Client: My target is a DUF4145 domain-containing protein from Lactobacillaceae: MLAQFPNNSVRSFDPLIQKCSPRFVDLYNSAFDAEQNGHLDLAGMGYRASLEVLIKDWALQYSGESKDTISKYNLNNAISHFLQNDVAAFASSDVVREFGNDFTHWDRPDNFEAISYLSVIKTYMDIFINSVLIRLQISNPPAGRAHHSDSNNN

My starting minibinder is: MTAAEELDEILRGSSSSLLAEIAFAFGPEEAEEVRPLLRDFFRRNGFDPEEAAAQLAQLLQVFEAMREHPEFRRQRDRLLARLRALR

Modelled complex:
Amino acid sequence: MLAQFPNNSVRSFDPLIQKCSPRFVDLYNSAFDAEQNGHLDLAGMGYRASLEVLIKDWALQYSGESKDTISKYNLNNAISHFLQNDVAAFASSDVVREFGNDFTHWDRPDNFEAISYLSVIKTYMDIFINSVLIRLQISNPPAGRAHHSDSNNN
Amino acid sequence: MTAAEELDEILRGSSSSLLAEIAFAFGPEEAEEVRPLLRDFFRRNGFDPEEAAAQLAQLLQVFEAMREHPEFRRQRDRLLARLRALR
Repeated sequence: MLAQFPNNSVRSFDPLIQKCSPRFVDLYNSAFDAEQNGHLDLAGMGYRASLEVLIKDWALQYSGESKDTISKYNLNNAISHFLQNDVAAFASSDVVREFGNDFTHWDRPDNFEAISYLSVIKTYMDIFINSVLIRLQISNPPAGRAHHSDSNNN
Repeated sequence: MTAAEELDEILRGSSSSLLAEIAFAFGPEEAEEVRPLLRDFFRRNGFDPEEAAAQLAQLLQVFEAMREHPEFRRQRDRLLARLRALR
């Protein structure tokens, strides 16, 4: 074996994301690792699963709903229900769900192509993660402020 | 500049850029529809200007990505339906 360097690569996330959903970070990086090793179906399924974990962990902490209630939502309903006040988060997560579903279903679209679909999933996942981060920043303002606002005033 | 003036300025500027992205992806009729729907959405939710600007910036990235992947038509339809329902 000629392994002079670690074979693994991980993505780091903002501490607010890590604190909110350590399971998301672990699962996302498991999917990322599978992708790096050419296991594209596992990667697609993993990215979709990580989306659901992040939404539900966020909802558990910020929605006021019980774990039992949250557990009953499928991903489609969780997106519609919990992201109703964030149009960008809804749009980005719904794309990840739809493209990720095609990795989990036996009957794939005729135009399915795993590398292209993963590129889409990762692009929209980045938009979604940043939407969650903005929500977490609003809910966890720096000491002495209620919201982070533009202090430059132009 | 007041928060209301900042929100109006963001919506005017973003609506112009957003209209161009939507018109390329969906067609001009849908682009004409989206701006007032977003105005209604932000007004109902009471978003301050910074939150509105952040959502619009991210939404523009969503629409730009959708233009590159025309097979997102059902996703575009779901987004439009949601905006219409929040009216």

Where do they meet?

Consultant: The binder's fourth and fifth helices lie across a largely helical target surface. Its hydrophobic patches include V87, A88, F90 and A91, and V120, Y124 and I127, with acidic D94 and E98 nearby. All structures and binding effects here come from computer prediction, not laboratory measurement.

Client: For the first step, does E50L/Q55E reduce affinity for the target?

Consultant: Yes, predicted affinity falls sharply, and no reliable pose emerges. Binder E50 has no stable contact, but Q55 hydrogen-bonds to the backbone of target N85 and V87. Glutamate lacks the amide's hydrogen donor and brings negative charge beside target D86, so it is the likelier cause.

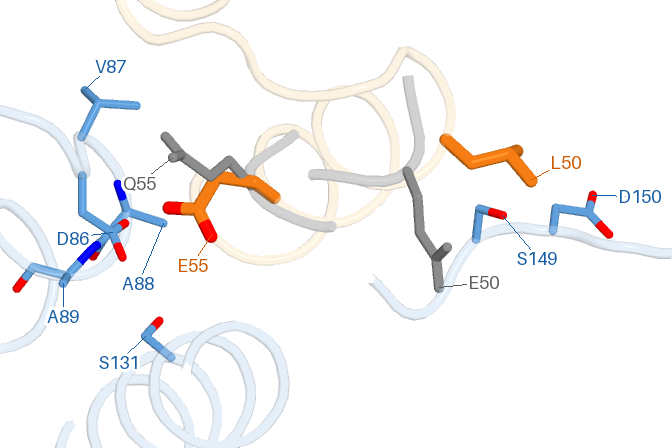
E50L/Q55E overlaid on the earlier pose near target D86 and V87, with old side chains gray, new ones orange and target residues blue. Only one of the repeated predictions is pictured each time, with dashes for its possible hydrogen bonds; a bond that most other predictions lack is treated as absent in the text.

Client: What happens to binding with E50Y/L59M/R78W?

Consultant: It is predicted to get much weaker, with no dependable pose. Besides changing position 50, this alters the binder's L59, which rests on target V87 and A88, and removes R78's salt bridge to target D94. Either could matter.

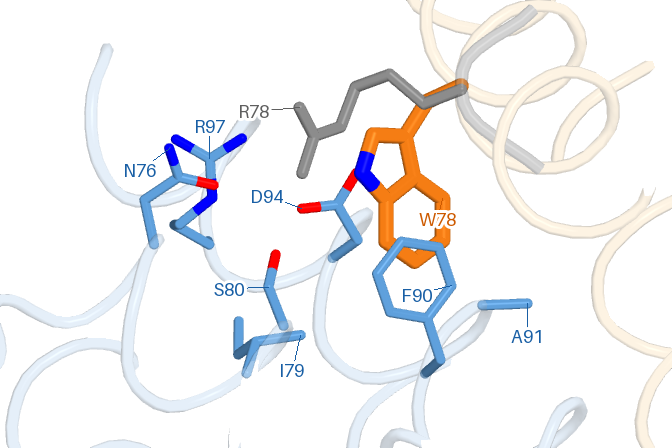
R78W overlaid on the earlier pose near target F90, D94 and R97.

Client: Does A54R/F72L make the binder less effective?

Consultant: Yes, less effective in the model. Position 54 only grazes target I134 either way. At 72, in the fifth helix, leucine keeps target F99 but trades V120 for Y124. The binder also loses contact with I138 and a hydrogen bond to I127's backbone, perhaps reflecting a shifted fit.

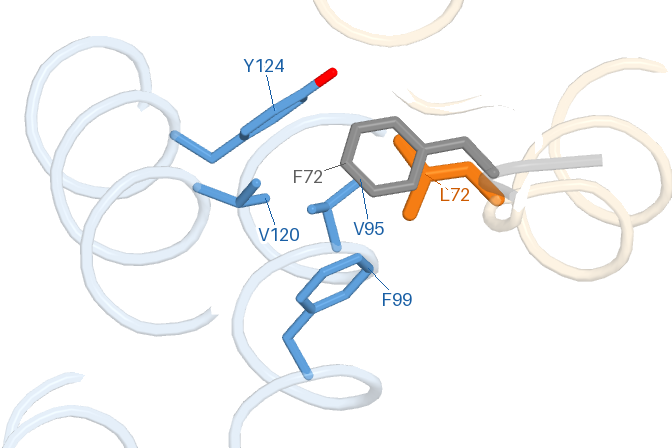
F72L with target F99, V120 and Y124.

Client: Is Q61K/R82Y an upgrade or a downgrade?

Consultant: A predicted upgrade, and it becomes the best design so far. Lysine at 61 lies against target I127 as glutamine does. Tyrosine at 82 keeps target F90 and adds V87, plausibly because a ring covers this hydrophobic patch better than arginine. Binder Q58 also reaches target N130. The two replacements share the credit.

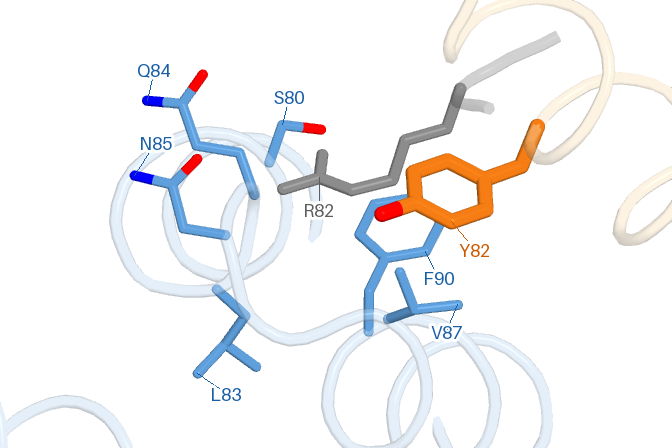
R82Y with target Q84, V87 and F90.

Client: If F72M/L83A is added, does binding suffer?

Consultant: Yes, severely in the prediction, which finds no trustworthy pose. The binder's F72 ring sits against target F99, Y117 and V120, and flexible methionine may fill that space poorly. L83 only brushes target V87, but shrinking it could loosen the binder's own core.

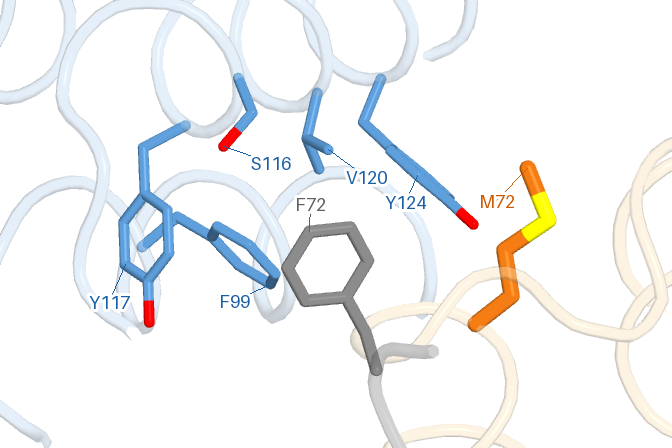
F72M overlaid on the earlier pose near target F99, Y117 and V120.

Client: Consider Q75E/R78Y. Does it raise, lower or preserve binding?

Consultant: It lowers predicted binding greatly, leaving the pose uncertain. In the best design so far, binder Q75 touches target F99, while R78 pairs with both D94 and E98. Removing a positive charge and adding a negative one probably suits that acidic patch badly.

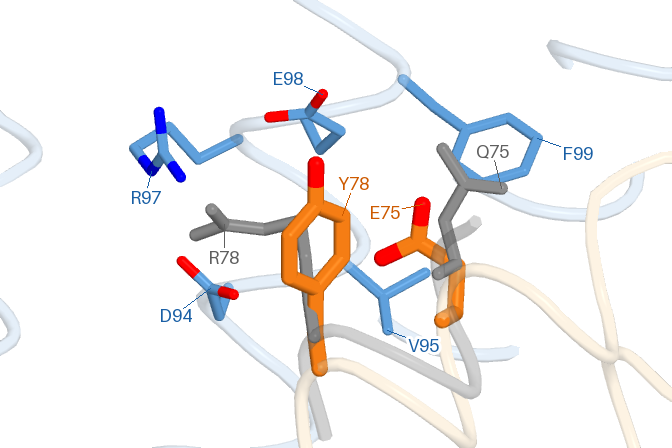
Q75E/R78Y overlaid on the earlier pose near target D94, E98 and F99.

Client: Does L59I/F72H reduce affinity?

Consultant: No, predicted affinity stays about the same, so neither is kept. Isoleucine holds target V87 but loses A88. Histidine keeps F99 and exchanges Y117 and V120 for packing and a hydrogen bond with target Y124. That may offset the binder's lost contacts at N85 and D86.

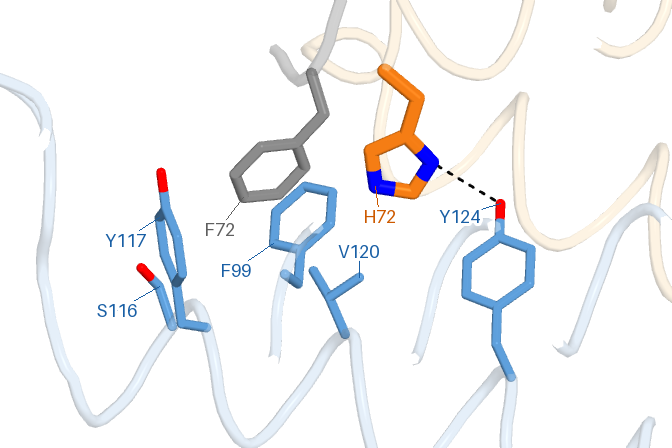
F72H with target F99, V120 and Y124.

Client: What happens if we go with F42L/V62H?

Consultant: Modelled binding gets far weaker, without a credible pose. Binder V62, in the fourth helix, nestles against target A91 and I127, where a larger, polar histidine may not fit. F42 hardly reaches target V87, though it could support the binder's fold.

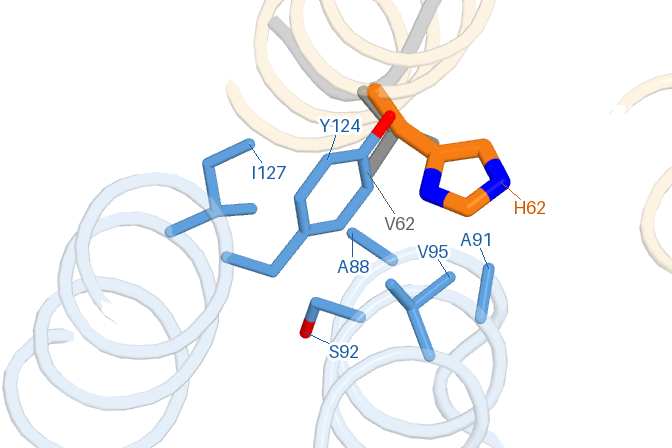
V62H with target A91, Y124 and I127.

Client: Does N45Q/Q55R/R78N leave the binder less effective?

Consultant: Yes, far less by prediction, and no pose is convincing. Binder N45 only skims target N85, but the other replacements disturb Q55's backbone hydrogen bonds and remove R78's salt bridges. Every variant altering either residue fares badly, suggesting both are anchors, although neither is changed alone.

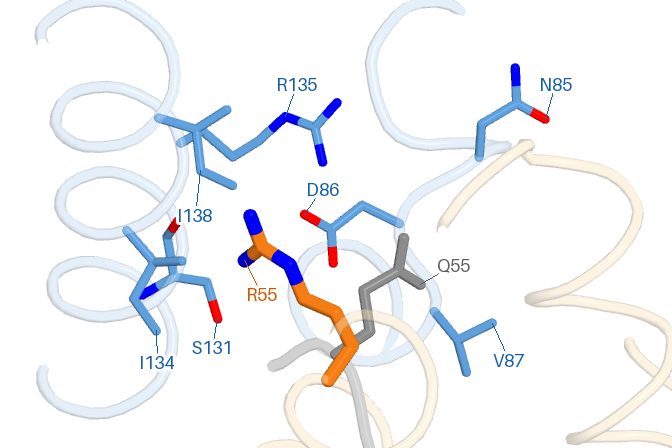
Q55R overlaid on the earlier pose near target N85, D86 and V87.

Client: Is S17R/E51Y an upgrade or a downgrade?

Consultant: A computed upgrade, and both carry forward. Binder position 17 has no lasting target contact before or after. At 51, tyrosine gives up a salt bridge to target R135 but hydrogen-bonds to D86 and lies against I134, R135 and I138. That broader coverage may explain the gain, though an indirect effect of R17 is possible.

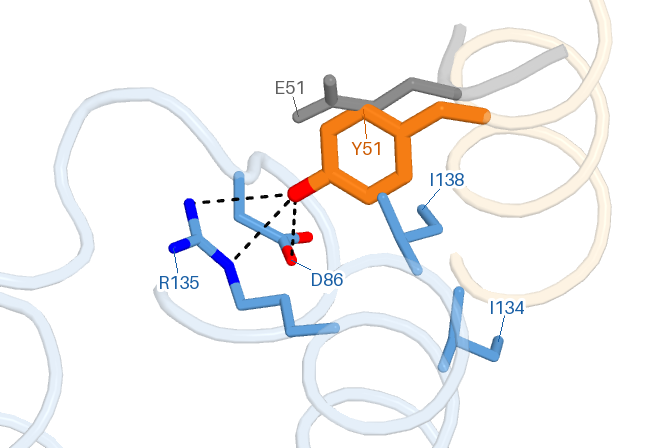
E51Y with target D86, I134, R135 and I138.

Client: Would binding suffer with L38Q/A65L/R74Q?

Consultant: Yes, it is expected to suffer badly. Leucine at 65 extends from target Y124 to T123 and I127, but glutamine at 74 forfeits salt bridges to target E98 and D102. Binder position 38 stays off the interface, where a polar residue might unsettle the fold. Hydrogen bonds to target D86 and V87 also disappear.

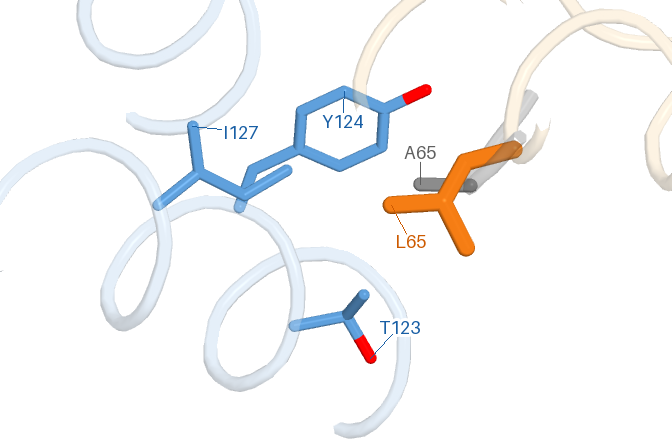
A65L with target T123, Y124 and I127.

Client: Consider Y51E/L79F/L86F. Does it raise, lower or preserve binding?

Consultant: It raises predicted binding, making this the best design so far. Position 51 returns to glutamate and its salt bridge with target R135. Phenylalanine at 79 adds target V87 to A91, plausibly filling that hydrophobic patch better, while binder F86 stays marginal. Binder H69 gains a hydrogen bond to target T123. Since all three change together, this does not show that glutamate beats tyrosine.

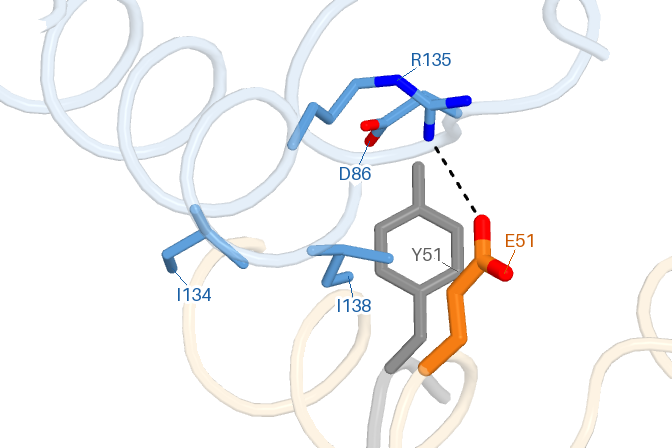
Y51E with target D86, R135 and I138.

Client: Does N45K/E50A/H69I reduce affinity?

Consultant: Yes, the predicted drop is large. Binder K45 now leans on target N85, and position 50 still has no stable contact. In the binder's loop, H69 touches target S119, V120 and T123. Isoleucine keeps V120 and reaches F99 and Y124, but cannot form the T123 hydrogen bond, which may be costly.

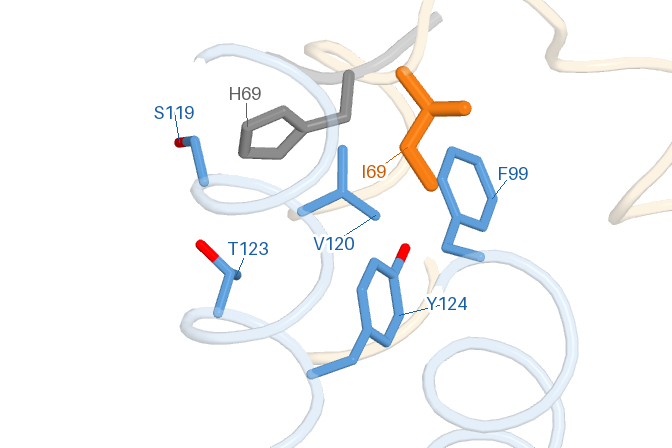
H69I with target F99, V120, T123 and Y124.

Client: What happens with H69I/Q75K?

Consultant: Computed binding gets much weaker. Lysine at 75 keeps target V95 and turns a hydrogen bond with E98 into a salt bridge, but I69 retains only target V120. An attractive new charge pair does not guarantee a better design.

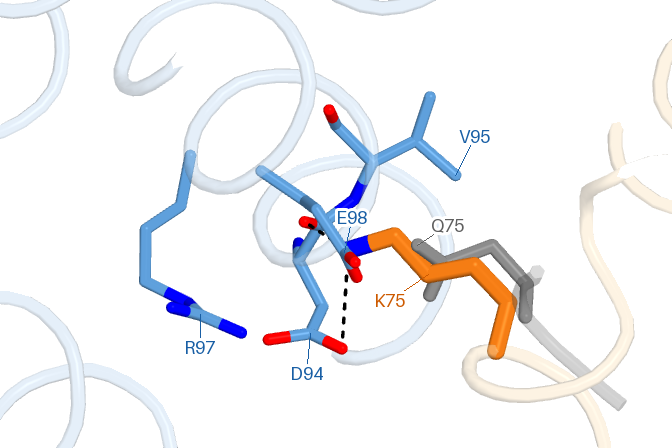
Q75K with target D94, V95 and E98.

Client: Does A23R/A25V/A54D make the binder less effective?

Consultant: Yes, far less in the model, with no reliable pose. The binder's A23 and A25, in its second helix, have no steady hold on the target, and A54 only grazes target I134. The contacts do not explain this, though larger or charged side chains might disrupt the binder's helices.

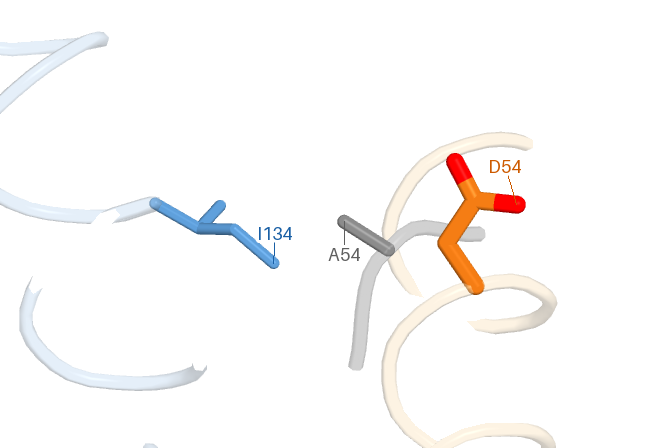
A54D overlaid on the earlier pose near target I134.

Client: Is F47I/H69I an upgrade or a downgrade?

Consultant: A predicted downgrade. The smaller side chain at binder loop position 47 nearly loses target N85, and I69 again trades S119 and T123 for F99 and Y124. All three H69I variants also lose the contact between binder R74 and target F99. That points toward histidine being useful, although H69I never appears alone.

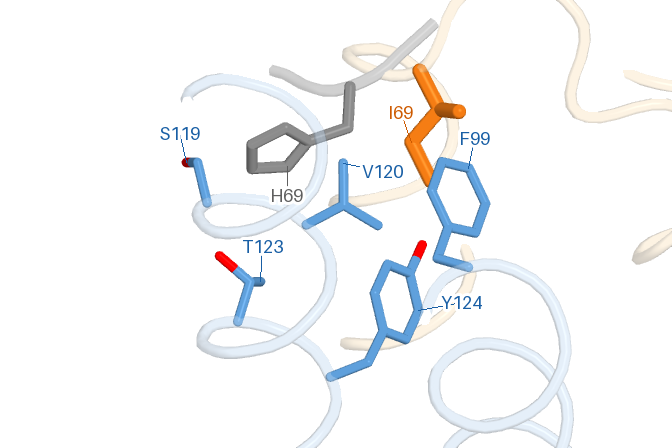
H69I with target F99, S119, T123 and Y124.

Client: Which design is best overall?

Consultant: The one from the Y51E/L79F/L86F step, carrying S17R/Q61K/L79F/R82Y/L86F relative to the start. It is predicted to bind far better than the starting design, with a confidently modelled interface. Its sequence is: MTAAEELDEILRGSSSRLLAEIAFAFGPEEAEEVRPLLRDFFRRNGFDPEEAAAQLAQLLKVFEAMREHPEFRRQRDRFLAYLRAFR

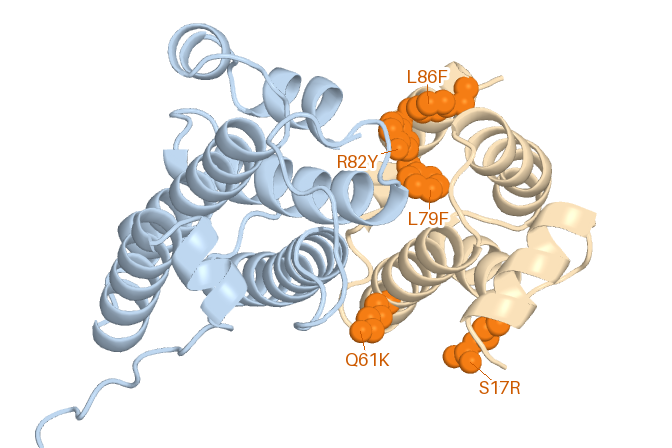
The final complex, with the target pale blue, the binder pale orange and side chains differing from the start as orange spheres.

Client: So what does this target want from a binder?

Consultant: The predictions favor hydrophobic coverage surrounded by well-placed polar anchors, though grouped replacements leave individual roles inferred. They favor aromatic rings at binder 79 and 82 over target V87, F90 and A91, a ring at 72 near Y124, and compact valine at 62. Binder Q55 supplies an amide for the backbone of target N85 and V87, Q58 hydrogen-bonds to N130 and S131, and H69 to T123. Arginines at 74 and 78 suit the target's D94, E98 and D102, while 51 accepts glutamate or tyrosine beside target R135.

Avoid charge at binder 55, polar bulk at 62, isoleucine at 69 and loss of either arginine, and be cautious with residues that may support the binder's own fold.